User: The target is imidazole glycerol phosphate synthase subunit HisH, from Actinomycetes.

Target sequence: MIPHMGWNTVDAAPGSQLFAGLDAGTRFYFVHSYAVQKWELETPGESPIAPPLVTWATHHVPFVAAVENGPLAATQFHPEKSGDAGAVLLSNWVKGIS

Starting nanobody, numbered sequentially like the target: DVQLVESGGGLVQPGGSLRLSCAASGRTFSDSVMGWFRQAPGKAREFVVAIGSDGNTLDAVSLEGRFTISRDNAKNTVYLQINSLRPEDTAVYYCASFYFLGGLPVFGKNPNGYWGQGTLVTVSS

The two are predicted to dock like this:
Amino acid sequence: MIPHMGWNTVDAAPGSQLFAGLDAGTRFYFVHSYAVQKWELETPGESPIAPPLVTWATHHVPFVAAVENGPLAATQFHPEKSGDAGAVLLSNWVKGIS
Amino acid sequence: DVQLVESGGGLVQPGGSLRLSCAASGRTFSDSVMGWFRQAPGKAREFVVAIGSDGNTLDAVSLEGRFTISRDNAKNTVYLQINSLRPEDTAVYYCASFYFLGGLPVFGKNPNGYWGQGTLVTVSS
């Protein structure tokens, strides 16, 4: 695996709440050696549940940078180390769970 | 699981100062990102400040530096110093603990992390 330490952009999912108000050139701070490179969901035998929004980034290969599913959210980057962009993201996140 | 208990809220006059505490118990505190949020009556909860495991801090853009977060890993406690208090700072203040894993959320009783029950700060003449 190729370690990822530093600032990078993301390809925000269409309709993302986490990334609302942030432009495409916005950078976030990453520090990881492993990442999810595939995202597949199945809902066996039940009524369809809305799939999560998946935001991708690229470090040599595409990887999952964030996921959102209603009140649930996770990021590969560190919002607390991402400056004003991180503050906006956390503000968006808490607004969505309130 | 993590339990978070906020304290230190109360009635204070405009221009005053207050220090809130958040005691954490359970899983390793020193590896978590901690944050303070607040909810004024009739409004959505909003982000105030956060502190990472290495001590770096992040403030909400709109708060003019009046809010300072700190942590004491030996006591498993996070603090919020609030200066130059204004009536619009009246809110329930919540402490939260965040966990970030490579591509997978950490599930528990609270989505995306753990929350305390809050402590009320009232700023009034």

All structures and outcomes here are computed predictions, with nothing measured in a lab.

Quick sanity check on L58I/F107Y: predicted gain, loss, or wash?

Expert: A wash. In the binder's CDR2, L58 lies against target E80, G83, G86 and A87. Isoleucine, a hydrophobe of the same size, keeps these and adds target L90. In CDR3, F107 touches target L72, while tyrosine finds no lasting partner. The starting design remains the current lead.

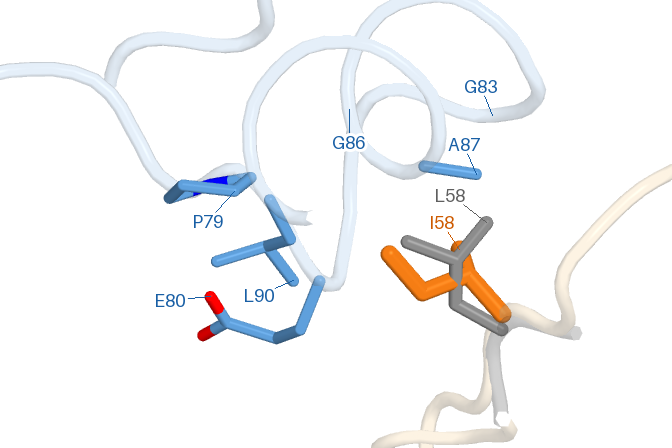
L58I near target E80, G83, G86, A87 and L90, with the old side chain gray, the new one orange and target residues blue. Each close-up shows one of several predicted models, with close polar atoms joined by dashes; only those that persist from model to model count as bonds in the text.

User: Would the L58F/D59E mutant be expected to bind less well than the current lead?

Expert: Yes, far less well. Binder F58 meets target P79, E80 and L90 but leaves G83, G86 and A87, and binder N56 loses its hydrogen bond to the target's E80 backbone. Binder residue 59 only grazes target A87 either way. The ring may fit poorly against this helical surface, though its effect isn't isolated.

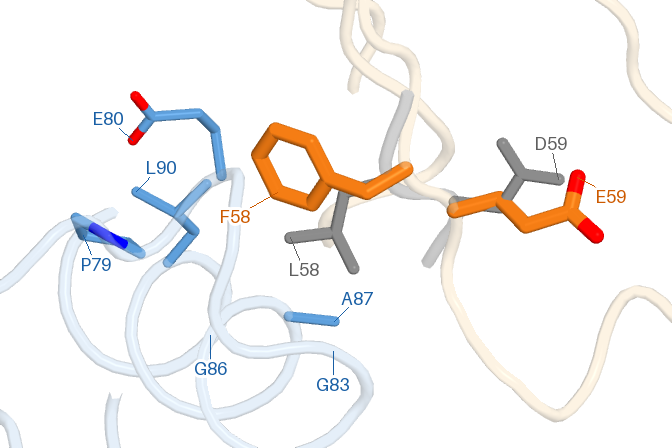
L58F/D59E with target P79, E80, G83, G86, A87 and L90.

User: Does T57R/L58M compromise predicted recognition of the target?

Expert: Yes, it does. Binder T57 brushes target E80, and arginine forms no lasting contact despite its complementary charge. Binder M58 gains target P79 and L90 but loses G83. The binder's N56 hydrogen bond goes again, and its F98 leaves target W93. Either replacement could be unsettling CDR2.

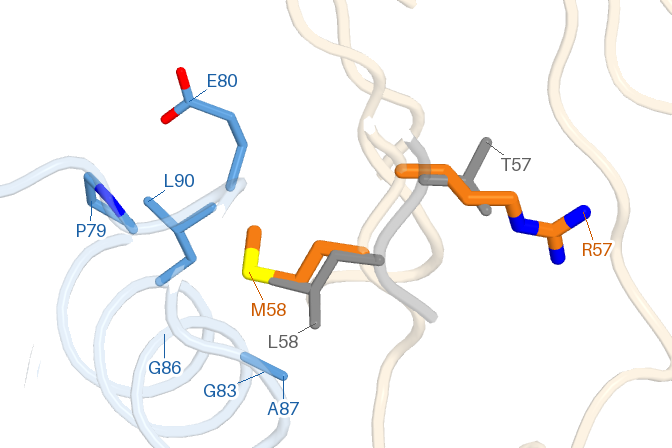
L58M/T57R with target P79, E80, G83, G86, A87 and L90.

User: Is D54E/G103E a predicted gain, loss, or wash?

Expert: A wash. Binder residue 54 forms a salt bridge with target K81 as either acid. In CDR3, G103's backbone hydrogen bond to target Q76 gives way to glutamate contacts with target H32 and hydrogen bonds to the target's S33 and Y34 backbone. That looks like an even trade, and neither replacement is kept.

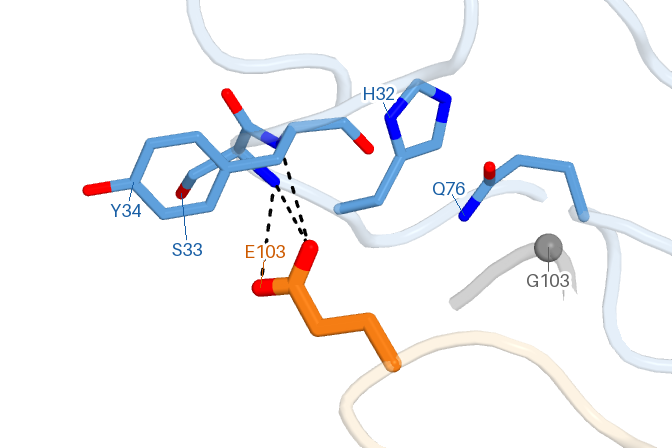
G103E with target H32, S33, Y34 and Q76, the old binder overlaid on the new pose.

User: Should G52R/N112W bind less well than the current lead?

Expert: Yes, the prediction is much worse. Binder G52 in CDR2 skims target E80, and N112 in CDR3 has no regular partner. With both enlarged, the binder can't be placed reliably on the target. Crowding is plausible, but there are no trustworthy contacts to show it.

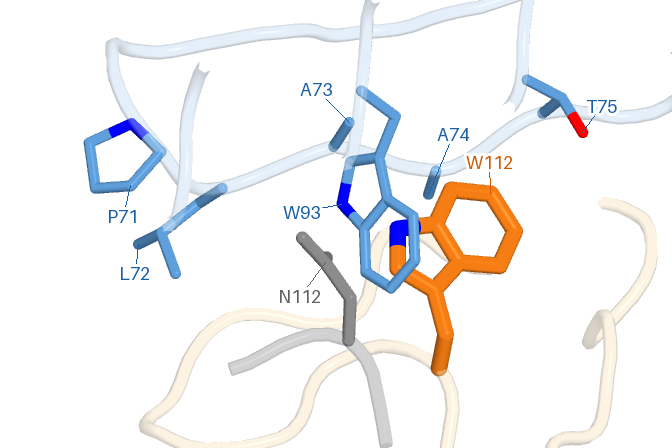
N112W with target P71, L72, A73, A74, T75 and W93.

User: Is V33Y/N112W predicted to compromise recognition?

Expert: Yes, severely. In CDR1, tyrosine touches target E80 as valine does, and binder W112 reaches target P71 and L72. But the binder moves: its F100 meets target L90 and its L101 pairs with the target's T75 backbone, while its N56 hydrogen bond breaks. Both mutants containing W112 fare badly, though each carries another bulky replacement.

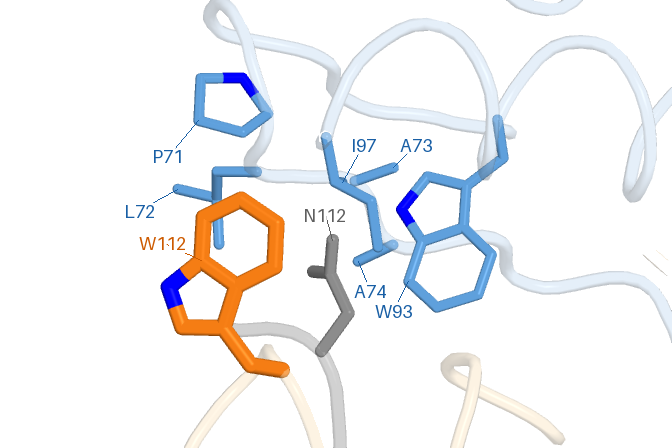
N112W with target P71, L72, A73, A74, W93 and I97.

User: What's the prediction for L104M/P105I: gain, loss, or wash?

Expert: A gain, making this the current lead. In CDR3, L104 has no stable contact and P105 just brushes target A74. Now M104 lies along target A74, T75 and Q76, while I105 forms a backbone hydrogen bond with target T75 and touches H78. Binder F107 also reaches target L89. Proline lacks a backbone NH, so replacing it may let the loop pair with the target's strand.

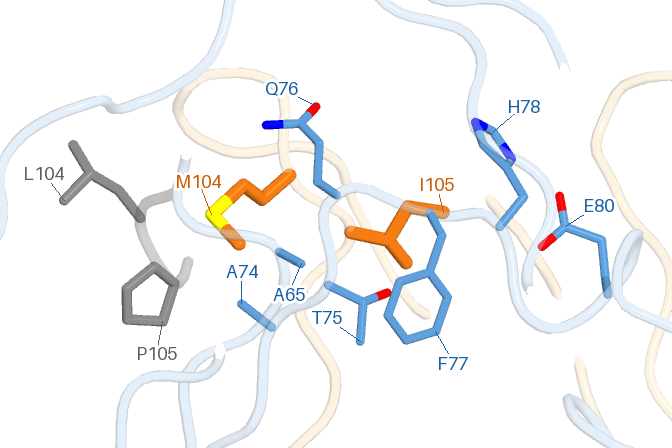
P105I/L104M with target A74, T75, Q76 and H78, the old binder overlaid on the new pose.

User: Would D59W/G108V be expected to bind less well than this new lead?

Expert: No, about as well. Binder residue 59 still only grazes target A87, and CDR3 residue 108 stays at the fringe of target P71, L72 and W93. Binder K109 gains a backbone hydrogen bond to target P71 and touches P71 and W93. Perhaps offsetting that, binder F107 loses target L89 and framework W115 loses target V94.

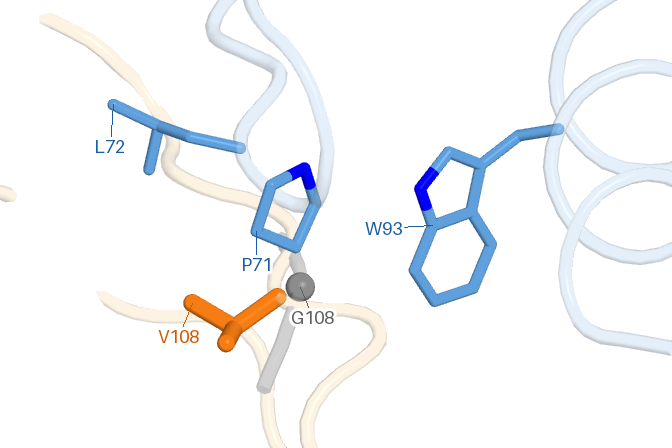
G108V with target P71, L72 and W93.

User: Does M104L/G108F compromise recognition in the model?

Expert: No, recognition is essentially unaffected. Binder L104 keeps methionine's contacts and adds target V36 and W39, while F108 rests against target L72. Binder K109 again engages target P71 and F98 gains target L90, but the F107–L89 and W115–V94 contacts again disappear. The lead stays. Leucine's adequacy here suggests that P105I drives the earlier gain.

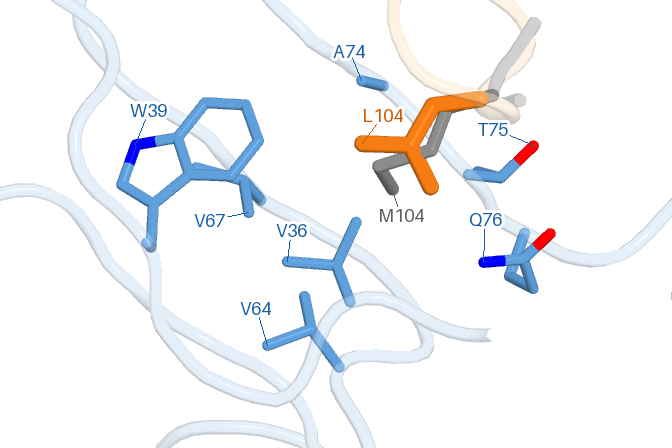
M104L with target V36, W39, A74, T75 and Q76.

User: Quick check on D54E/T57S: predicted gain, loss, or wash?

Expert: A wash, so neither is kept. Binder E54 preserves the salt bridge to target K81, and S57 brushes target E80 just as threonine does. With the same result twice, position 54 appears indifferent to the length of its acid.

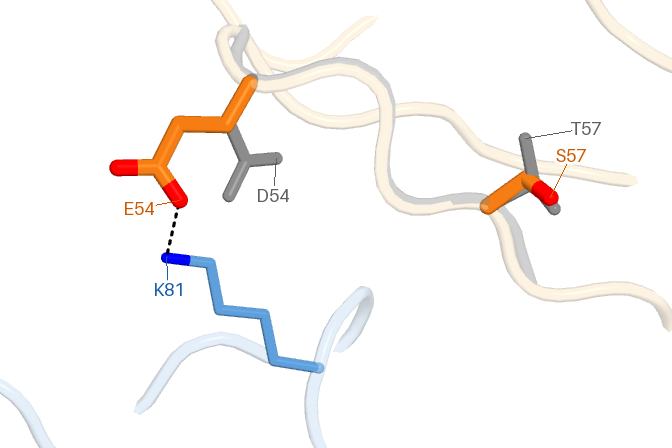
D54E/T57S with target K81.

User: Would the V33I/G108T mutant be expected to bind less well than the current lead?

Expert: No, better, and it becomes the lead. Binder I33 touches target E80 like valine, and T108 remains peripheral to target P71, L72 and W93. Binder F98 gains target L90, and K109 contacts and hydrogen-bonds to target P71, this time without the losses at F107 and W115. Replacing the flexible glycine may steady the loop, although I33 could share the credit.

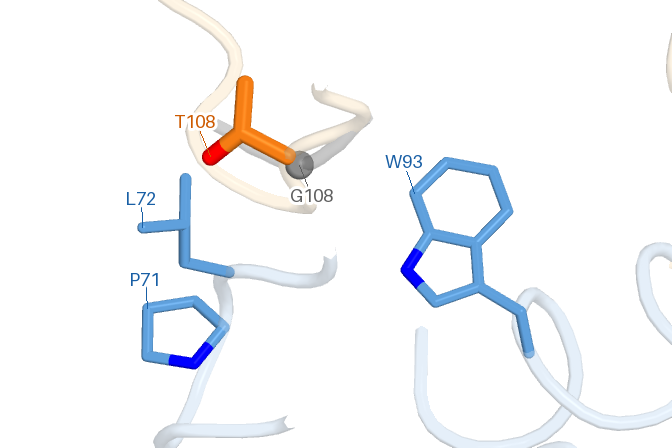
G108T with target P71, L72 and W93.

User: Does V106Y/T108S compromise predicted recognition?

Expert: No, it is about the same. In CDR3, Y106 keeps valine's contact with target L72 and adds A74. Binder S108, unlike threonine, hydrogen-bonds to the target's P71 backbone and sits against L72. Meanwhile binder F107 loses target L89 and L90, which may cancel the benefit. The lead is unchanged.

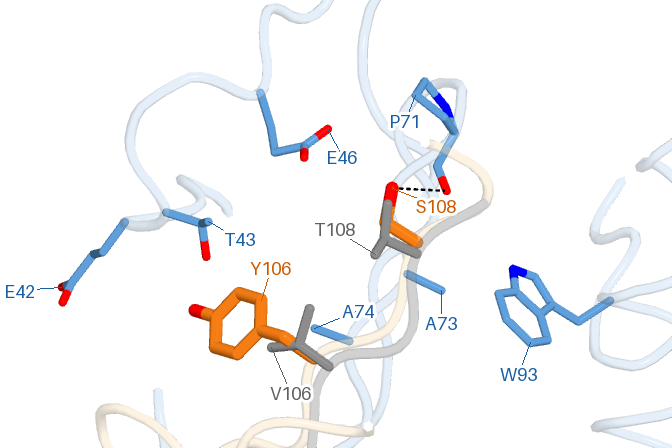
V106Y/T108S with target P71, A73, A74 and W93.

User: And T57H/I105S: predicted gain, loss, or wash?

Expert: A loss. Binder H57, like threonine, hardly reaches target E80. Binder S105 retains the backbone bond to target T75 but loses isoleucine's contact with H78. That suggests the hydrophobic side chain matters too, though histidine may contribute, since both mutants with a larger residue 57 fall behind.

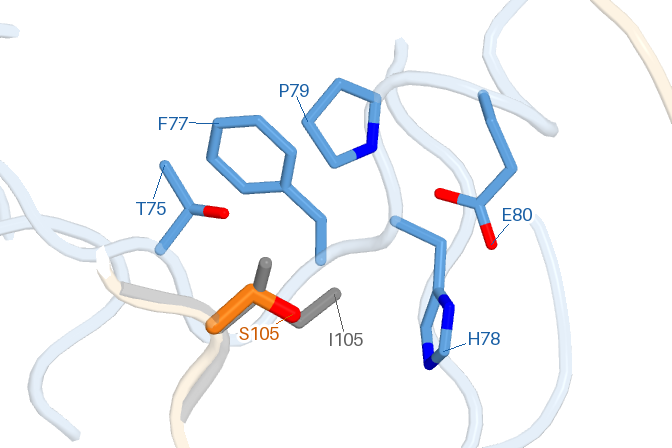
I105S with target T75, F77, H78, P79 and E80.

User: Should G103D/F107Q bind less well than the current lead?

Expert: Yes, it is predicted to. In the lead, binder F107 makes a backbone hydrogen bond to target A73 and nestles among A73, T75, L89, L90 and W93. Glutamine keeps only that bond and W93. Binder G103 now just grazes target Q76, whereas aspartate engages target H32, S33 and Y34 as glutamate does. Since that earlier mutant is neutral, the polar residue in F107's largely hydrophobic pocket is the likelier cause.

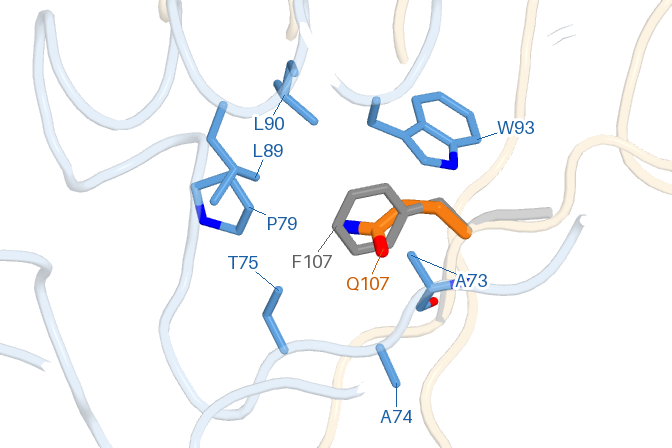
F107Q with target A73, T75, L89, L90 and W93.

User: Is F98L/F107R predicted to compromise recognition?

Expert: Yes, heavily. In CDR3, L98 keeps phenylalanine's contact with target L90 and adds W93, but R107 holds neither the pocket nor the backbone bond. The binder repositions, its M104 leaving target A74, T75 and Q76 as its L101 pairs with T75. The cost of burying a charge probably keeps arginine out.

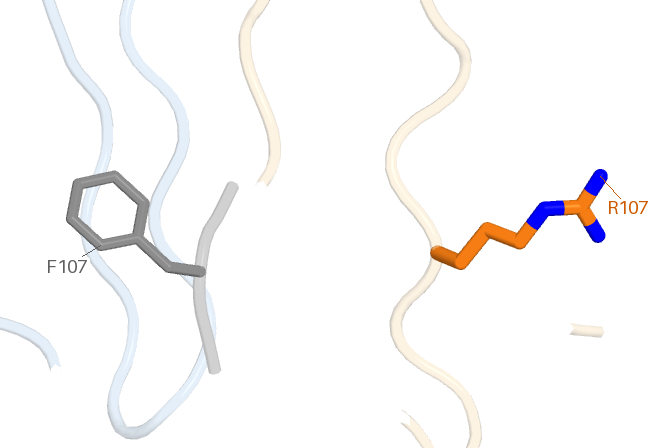
F107R, with the old binder overlaid on the new pose and no target residue near enough to draw.

User: How does the model call I33Y/F107A: gain, loss, or wash?

Expert: A large loss. Binder Y33 still touches target E80, while A107 retains just the A73 backbone bond and W93 on the target. Binder N56 trades its hydrogen bond for contact with target K81, G103 regains its bond to target Q76, and F100 leaves target H78. An underfilled pocket could explain this, but so could tyrosine: both Y33 mutants lose the N56 bond and fare very poorly.

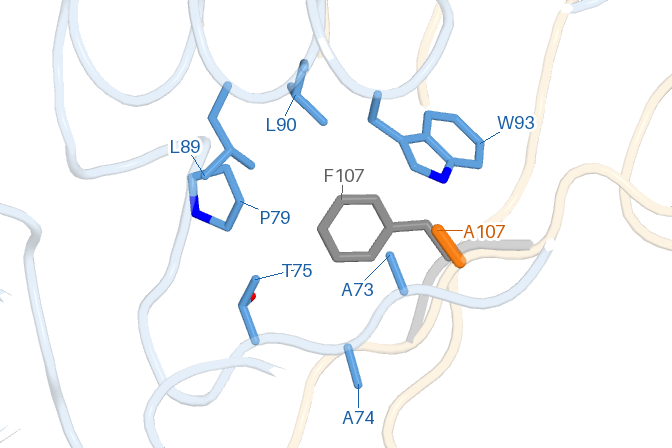
F107A with target A73, T75, L89, L90 and W93.

User: Would I33S/F100W be expected to bind less well than the current lead?

Expert: Yes, less well. Binder S33 swaps isoleucine's packing against target E80 for a hydrogen bond. In CDR3, F100 touches target H78, whereas the larger tryptophan finds no stable partner. The new bond apparently can't make up for the lost packing, though the two effects can't be separated.

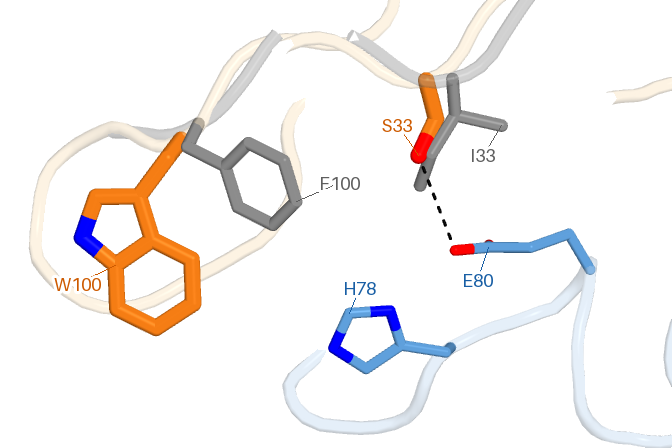
I33S/F100W with target H78 and E80.

User: Does G102F/T108S compromise predicted recognition?

Expert: No, recognition improves, and both replacements are kept. Binder S108 again hydrogen-bonds to the target's P71 backbone and touches L72, and K109 gains a hydrogen bond to target Q17. Binder F107 loses target L89 and L90, and framework F47 loses target S91. T108S is neutral alongside V106Y, which hints at a role for F102. Yet this CDR3 residue only grazes target V36, as glycine does, so the contacts don't fully explain the gain.

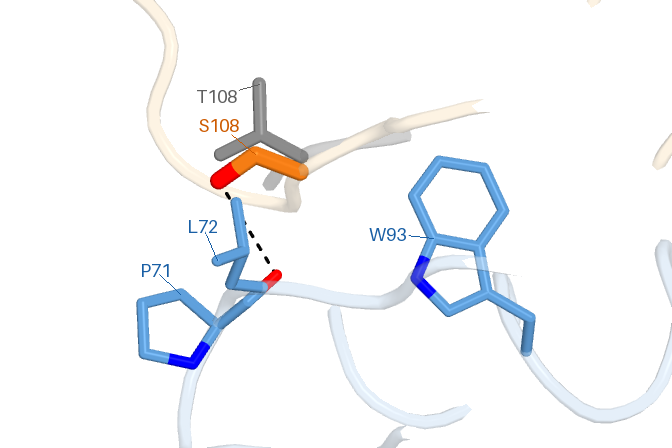
T108S with target P71, L72 and W93.

User: Which design is best overall?

Expert: That last mutant, which carries V33I/G102F/L104M/P105I/G108S relative to the start. It is predicted to bind far better than the starting design, with a confidently modelled interface.

Final sequence: DVQLVESGGGLVQPGGSLRLSCAASGRTFSDSIMGWFRQAPGKAREFVVAIGSDGNTLDAVSLEGRFTISRDNAKNTVYLQINSLRPEDTAVYYCASFYFLFGMIVFSKNPNGYWGQGTLVTVSS

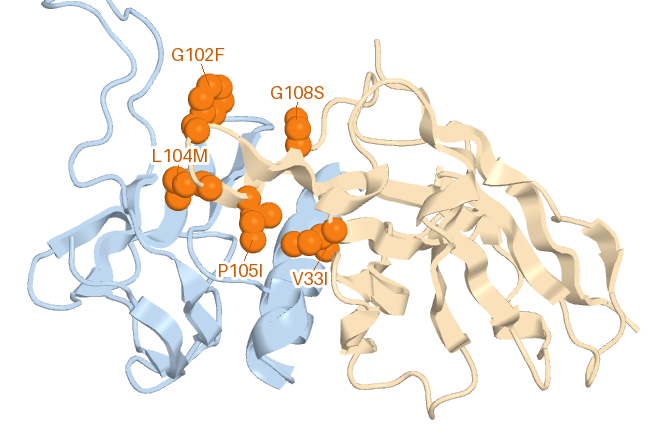
The whole final complex, with the target pale blue, the binder pale orange and side chains that differ from the start as orange spheres.

User: What does this target want from a binder?

Expert: The predictions favor a CDR3 that runs along the target's P71–Q76 stretch, with backbone hydrogen bonds from binder residues 105, 107 and 109 to target T75, A73 and P71. On the binder, they favor methionine or leucine at 104, isoleucine at 105, phenylalanine at 107 and a small hydroxyl side chain at 108, with F100 against target H78. F102 accompanies a gain for unclear reasons.

The target's helical face, from A87 through L90, W93 and V94 to I97, suits the hydrophobic cover of binder F37, F47, F98 and W115. Around target E80 and K81, the preferred binder has a branched aliphatic residue at 33 and 58, either acid at 54, and an intact N56 hydrogen bond.

The predictions argue against proline or serine at binder position 105, and against glutamine, arginine or alanine at 107 once it occupies its pocket. They also disfavor bulky residues at 33, 52, 57 and 112, phenylalanine or methionine at 58, and tryptophan at 100. Each warning rests on paired replacements, so individual blame remains an inference.